A minibinder against a PepSY-like protein from Adhaeribacter

The surface this binder covers is built mostly from beta strands, which present aromatic and aliphatic side chains, with charged residues among them and in the adjoining loops. It belongs to a beta-lactamase-inhibitor-like PepSY-like domain-containing protein from Adhaeribacter.

Target sequence: MKKVIYTVLLVTGLSVSTFAADDYRYSKEVKASSIAKAQFNDLYTGATNVSWVVTDKFQKAFFNLDGVNMTAFYDLDGNHLATTQVGKTNQLSEVALARIAKTYKGYEISKVIQYNSESTVYFVDLKKGEKEVLVRVMPDNYVYFFKQLK

The starting binder is a helical protein of 94 residues: RRRRNRRRFRRLYRELRRALSPDQLRQLEFFFRQFRRFRRRRRRRRRSRSRSRSRRILRRILSELLILMIFMADDNDELLDLFIELYRLIRRQQ

The two are predicted to dock like this:
Amino acid sequence: MKKVIYTVLLVTGLSVSTFAADDYRYSKEVKASSIAKAQFNDLYTGATNVSWVVTDKFQKAFFNLDGVNMTAFYDLDGNHLATTQVGKTNQLSEVALARIAKTYKGYEISKVIQYNSESTVYFVDLKKGEKEVLVRVMPDNYVYFFKQLK
Amino acid sequence: RRRRNRRRFRRLYRELRRALSPDQLRQLEFFFRQFRRFRRRRRRRRRSRSRSRSRRILRRILSELLILMIFMADDNDELLDLFIELYRLIRRQQ
């Protein structure tokens, strides 16, 4: 049986309640958490509503910075891997927007997710009726299909 | 040692093929080609100013696996475990 919380993850990717719970008790890597917290505090000065979820797979910090909900991902050694945040349609270039409109006629942009690692990638949730797809916009403004959500 | 990692990689790839859509597999196969080129270059290198290039290729592969873990496997713990195992295996290639 699939967990109720996975649907929230697929759509938002930033829900704190999705990961807050029972996995926290399985954290064994106190050293790694200290390293991750130190890197987090150095990088995200002024973060609020910080909540950590640490599992045997990842260390995740859910937080708000300047009114934007964000999630920072760390490996178990405490190295920063990536940060996701709620994005805005106006962060997409006119070229990328035109390519979305051409390829996904009749789809509306429902949500933008900014993914930051070595470069910035935008994931764009597109809806048309009951259909929903996730596409990614690369730094060169080309749009690639990523996943069918519905 | 290298034979064990190669067998583990092939097993993980077969399991991912069962769990992923055709489009997800095409994306994954692209990055596995980059990974195989990375391994070939390390074996055949004439020395080895290629080390920084190899690290960039490895980081790209790991970054794409992370995207898959974050955005494709979050509703499937078995798939997530497969991606994490693959991530660890590739990371050890440094």

All structures and effects on binding described here come from computation, and none has been measured. Each design is made from the template, meaning the best sequence so far, and replacements always refer to the binder.

1. Should R59N/F71E/M72L be made, recognition of the target is predicted to deteriorate sharply. In the template's third helix, Arg59 forms a salt bridge with target Glu118, Phe71 lies against target Ile113, Tyr115, Phe123 and Phe146, and Met72 also meets Phe146. The variant has no reliable pose. A carboxylate in that hydrophobic patch is a likely culprit, though the replacements cannot be separated.

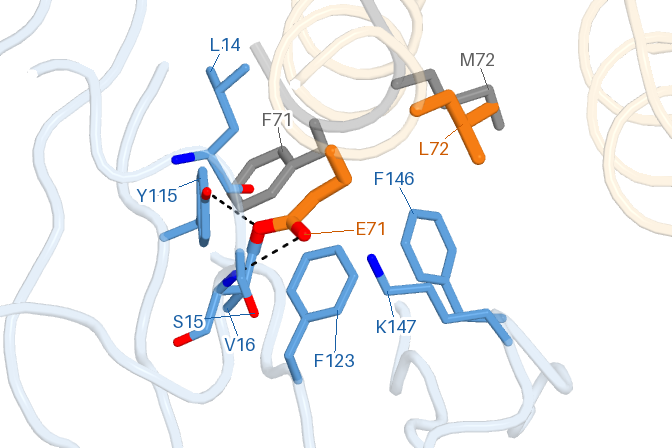
F71E and M72L near target Tyr115, Phe123 and Phe146, with old side chains gray, new ones orange and target residues blue. Only one of the repeated predictions is pictured each time, with dashes for its possible hydrogen bonds; the discussion ignores those that don't recur across predictions.

2. Should the binder carry Q27F/D75L/R91Q, its predicted affinity will hold about steady. Binder residue 27 trades hydrogen bonds to target Arg136 and the Phe145 backbone for packing against Arg136, while residue 91 loses its salt bridge to target Asp75. The binder's own residue 75 makes no lasting contact either way. Gains and losses may cancel in the shifted pose, and the template stays.

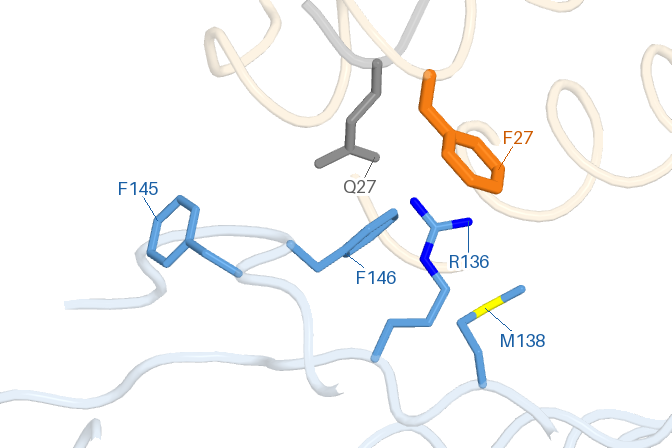
Q27F beside target Arg136, Phe145 and Phe146.

3. I67V/M69H on the target: probable impairment, and a large one. Binder Ile67 normally rests on target Tyr115, Phe123 and Phe146, and Met69 on target Phe58. The variant cannot be placed with confidence. Shortening one side chain and making the other more polar plausibly weakens packing against these rings.

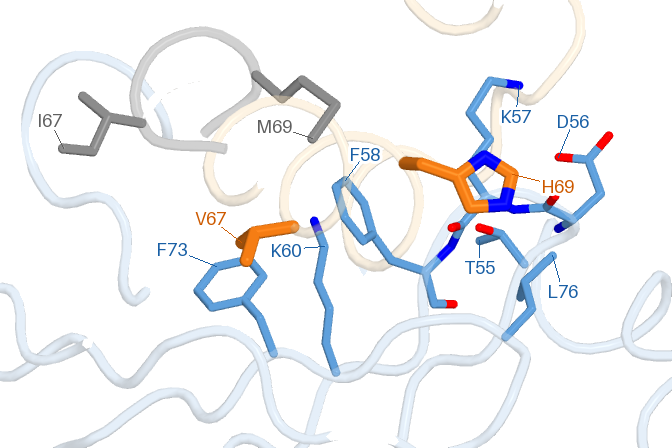
I67V/M69H laid onto the earlier design's pose, near target Phe58, Lys60 and Phe73.

4. The computed verdict on Q24D is greatly improved binding. Gln24, in the binder's second helix, has no stable partner, whereas aspartate forms a salt bridge with target Lys147. Elsewhere, binder Phe71 gains target Leu134, and Arg91 pairs with target Asp77. An idle position seems to become an electrostatic anchor, and this design becomes the template.

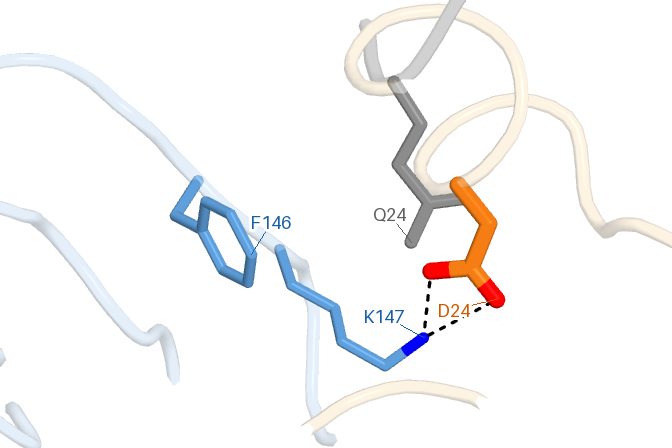
Q24D with target Phe146 and Lys147.

5. With Y87K, recognition is expected to deteriorate severely. Tyr87, in the binder's fourth helix, hydrogen-bonds to target Asp75 and lies against both it and target Leu81. Lysine keeps none of this, despite the acid nearby. The pose moves, and binder Ser63 loses its hydrogen bonds to target Tyr115. Positive charge apparently cannot substitute for the ring and its hydroxyl.

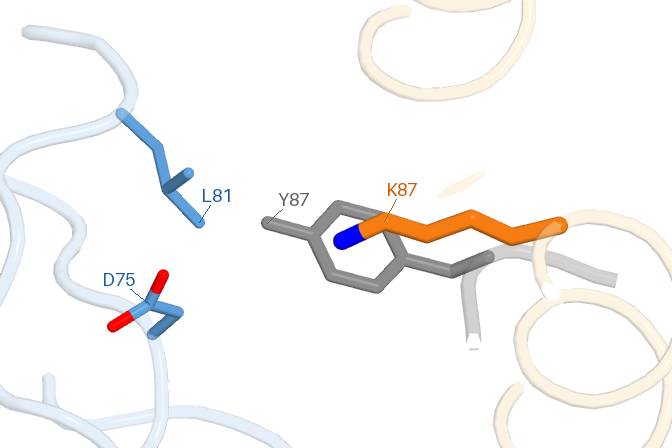
Y87K beside target Asp75 and Leu81.

6. Should the binder carry D23E/R60Q/Y87D, its modelled affinity will fall steeply. In the template, Asp23 rests on target Phe145 and Arg60 only grazes target Glu118. No dependable pose emerges for the variant. Losing binder Tyr87 again could be enough to explain this, although the other replacements may contribute.

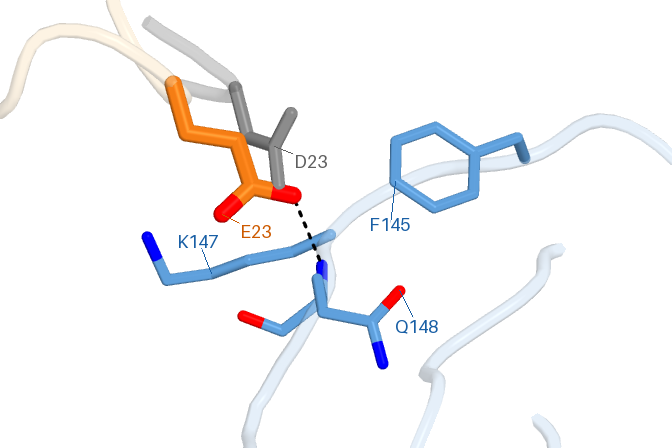
D23E near target Phe145, Lys147 and Gln148.

7. For D23L/D74V/R91I, the forecast is impairment. Binder residue 23 moves from target Phe145 to Gln148, residue 74 loses a glancing contact with target Lys60, and residue 91 gives up salt bridges to target Asp75 and Asp77. The shifted pose adds packing elsewhere but sheds hydrogen bonds from binder Gln27 and Ser63, so the polar losses probably outweigh the gains.

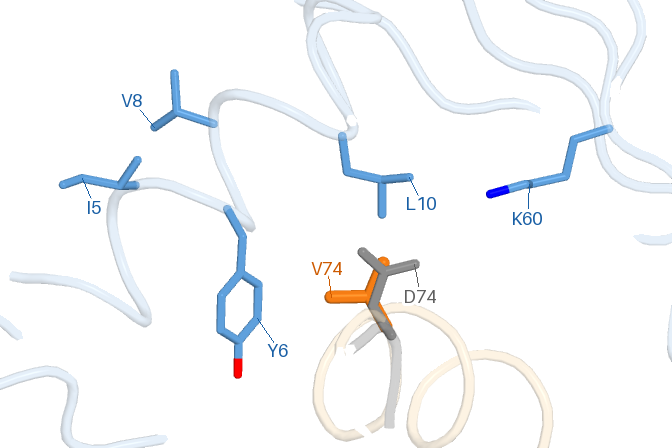
D74V near target Tyr6, Leu10 and Lys60.

8. The predicted verdict on D23L/I70D/F71H is much reduced binding. Besides altering residue 23 again, this removes binder Ile70, which contacts target Phe73, and Phe71, whose target partners include Ile113, Phe123, Leu134 and Phe146. There is no trustworthy pose to inspect, but charged or polar groups presumably suit these oily surfaces poorly, since burial strips away their water.

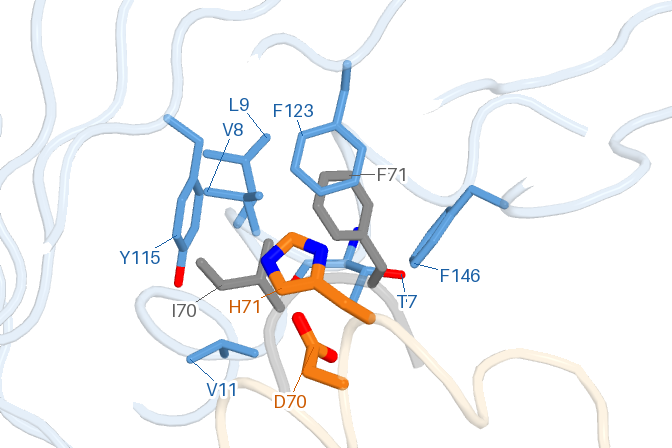
I70D and F71H with target Tyr115, Phe123 and Phe146.

9. Should R59F be made, modelled recognition will continue essentially unaltered. The salt bridge to target Glu118 gives way to packing against target His80, Leu81 and Glu118, while binder Arg60 takes over the charge pairing. That compensation may explain the tolerance. The template still carries only Q24D.

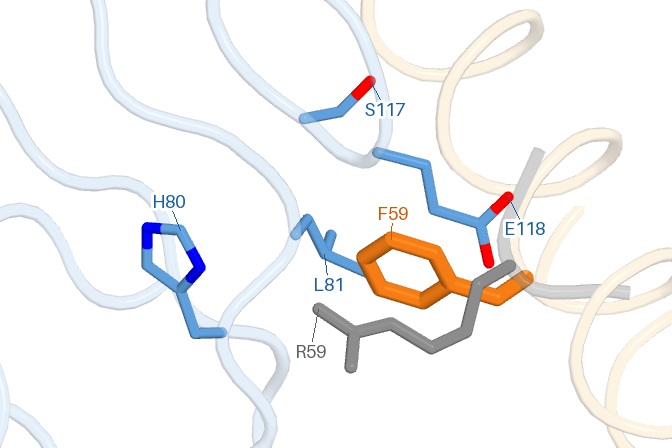
R59F beside target His80, Leu81 and Glu118.

10. With I67F/D74G/D75G, affinity is predicted to rise. Binder Phe67 keeps isoleucine's aromatic partners, reaches target Ile113 and Leu134 as well, and makes a backbone hydrogen bond to target Tyr115. As the pose adjusts, binder Gln27 turns from target Phe145 to Lys147, and Phe31 meets target Phe146. The larger ring probably fills the patch better, but the glycines, though without steady contacts, may help by loosening the loop or removing charge. All three enter the template.

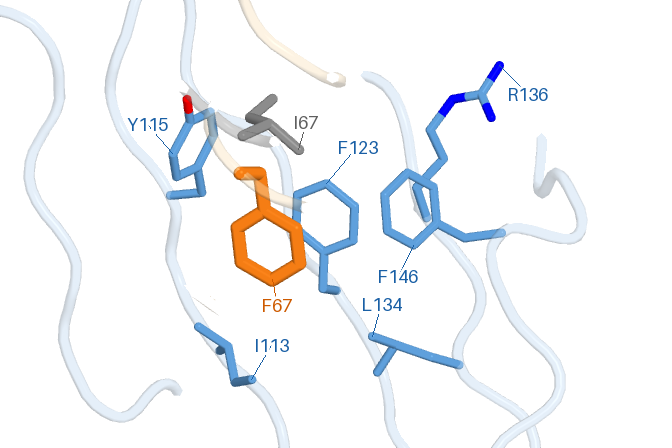
I67F among target Ile113, Tyr115, Phe123, Leu134 and Phe146.

11. R60M on the target: probably a wash. Binder Arg60 lies against target Met138, which methionine only brushes. That contact seems to contribute little, and the replacement is not carried forward.

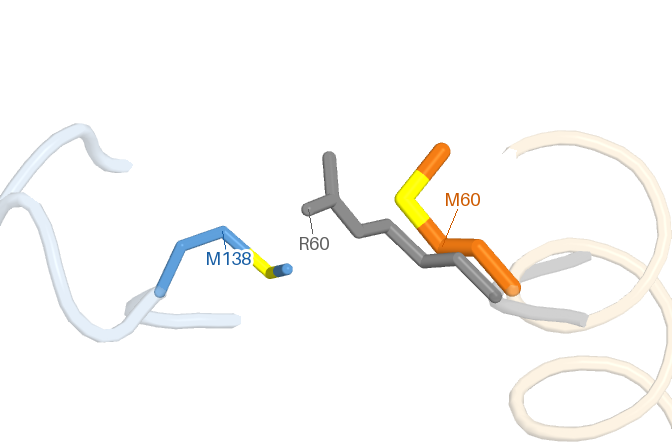
R60M next to target Met138.

12. The modelled verdict on E64L/R88M is improved binding. Binder Leu64 retains packing against target Arg136 without glutamate's salt bridge, and Met88 exchanges bridges to target Asp75 and Asp77 for packing against target Asp75 and Leu81. New bridges join binder Arg60 to target Glu118 and binder Glu85 to target Lys57. Exposed ion pairs often yield little net energy, so nonpolar contact may serve better at one or both sites. Both replacements join the template.

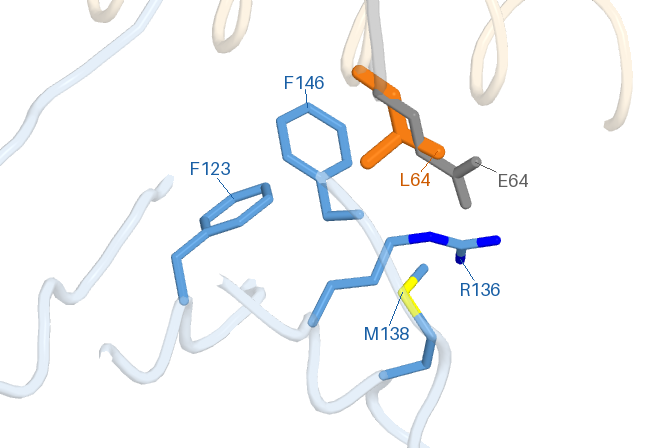
E64L near target Arg136, Met138 and Phe146.

13. Should F67I/G74D/M88R be made, recognition is expected to deteriorate greatly. Each restores a starting residue. Binder Ile67 loses target Ile113, Leu134 and the backbone bond to Tyr115, Asp74 finds no steady partner, and Arg88 regains its salt bridges. The pose shifts, separating binder Gln27 from target Lys147 and Phe31 from target Phe146. This supports the newer residues as a group without singling one out.

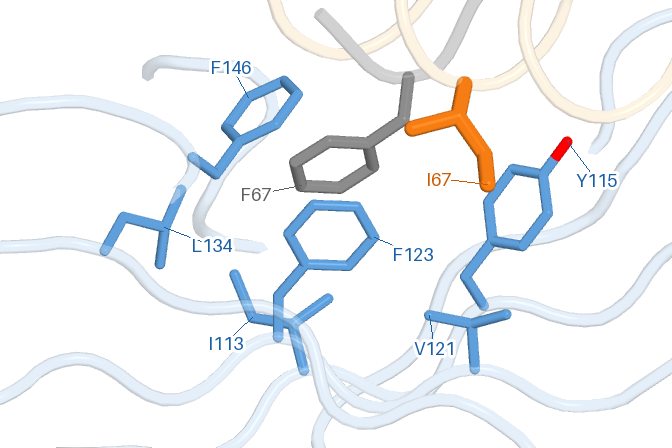
F67I among target Ile113, Tyr115, Phe123 and Leu134.

14. Should the binder carry L66M/R91E, its computed affinity will drop sharply. In the template, Leu66 touches target Leu81 and Arg91 pairs with target Asp75. The variant has no convincing pose. Repulsion between the new glutamate and that aspartate is a reasonable guess, though methionine may also fit poorly.

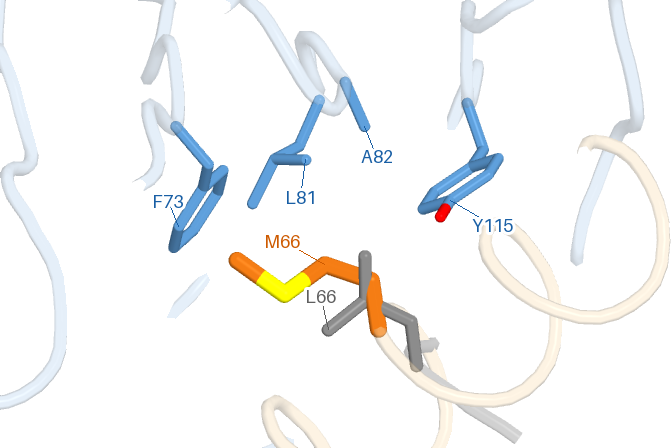
L66M near target Phe73, Leu81 and Ala82.

15. F67L/D77Y on the target: probable severe impairment. Leucine removes the ring spanning the hydrophobic patch, while tyrosine replaces binder Asp77, which lies against target Phe58 and forms a salt bridge with target Lys60. Either loss could matter, and with no reliable pose the contacts cannot settle which.

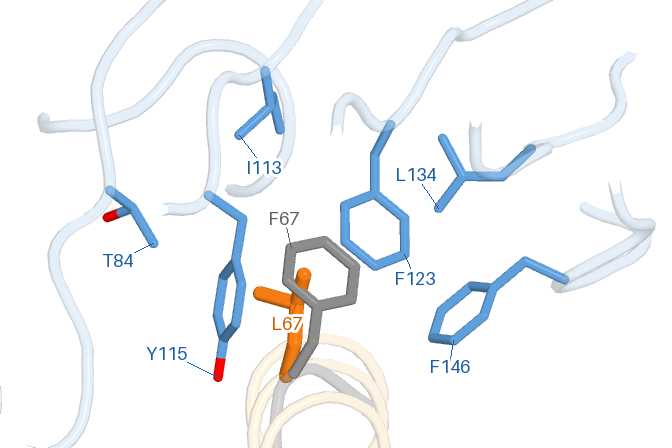
F67L among target Tyr115, Phe123, Leu134 and Phe146.

The best is design 12, which carries Q24D/E64L/I67F/D74G/D75G/R88M. Its interface is modelled with confidence, and it is predicted to bind far better than the start.

Final sequence: RRRRNRRRFRRLYRELRRALSPDDLRQLEFFFRQFRRFRRRRRRRRRSRSRSRSRRILRRILSLLLFLMIFMAGGNDELLDLFIELYMLIRRQQ

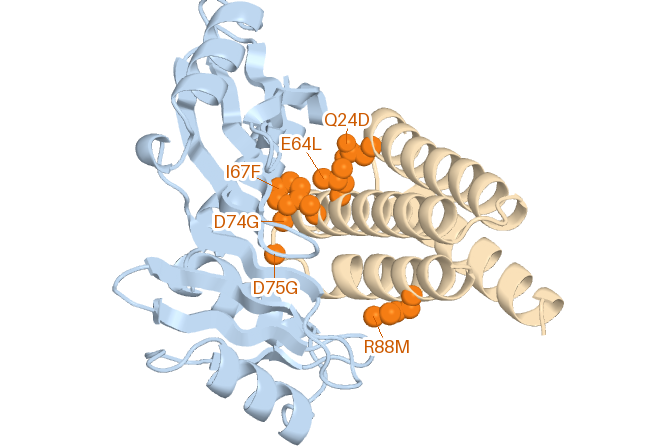
The whole final complex, with the target pale blue, the binder pale orange and side chains that differ from the start as orange spheres.

The predictions favor a hydrophobic face on the binder's third helix: phenylalanine at 67 over target Ile113, Tyr115, Phe123, Leu134 and Phe146, supported by binder Leu66, Ile70 and Phe71. They also favor leucine at 64 with methionine at 88, and glycines at 74 and 75 with Phe67, though these are tested only in combination.

Around that core, they favor complementary charges. The clearest case is binder Asp24 facing target Lys147, with less direct support for binder Asp77 facing target Lys60 and binder Arg91 facing target Asp75. Tyrosine is worth keeping at binder position 87, although its contacts are seen in an earlier template and not the final one, while 59 and 60 each tolerate a nonpolar replacement. The predictions argue against smaller or polar side chains in the core, a charge at 87, and probably an acid at 91.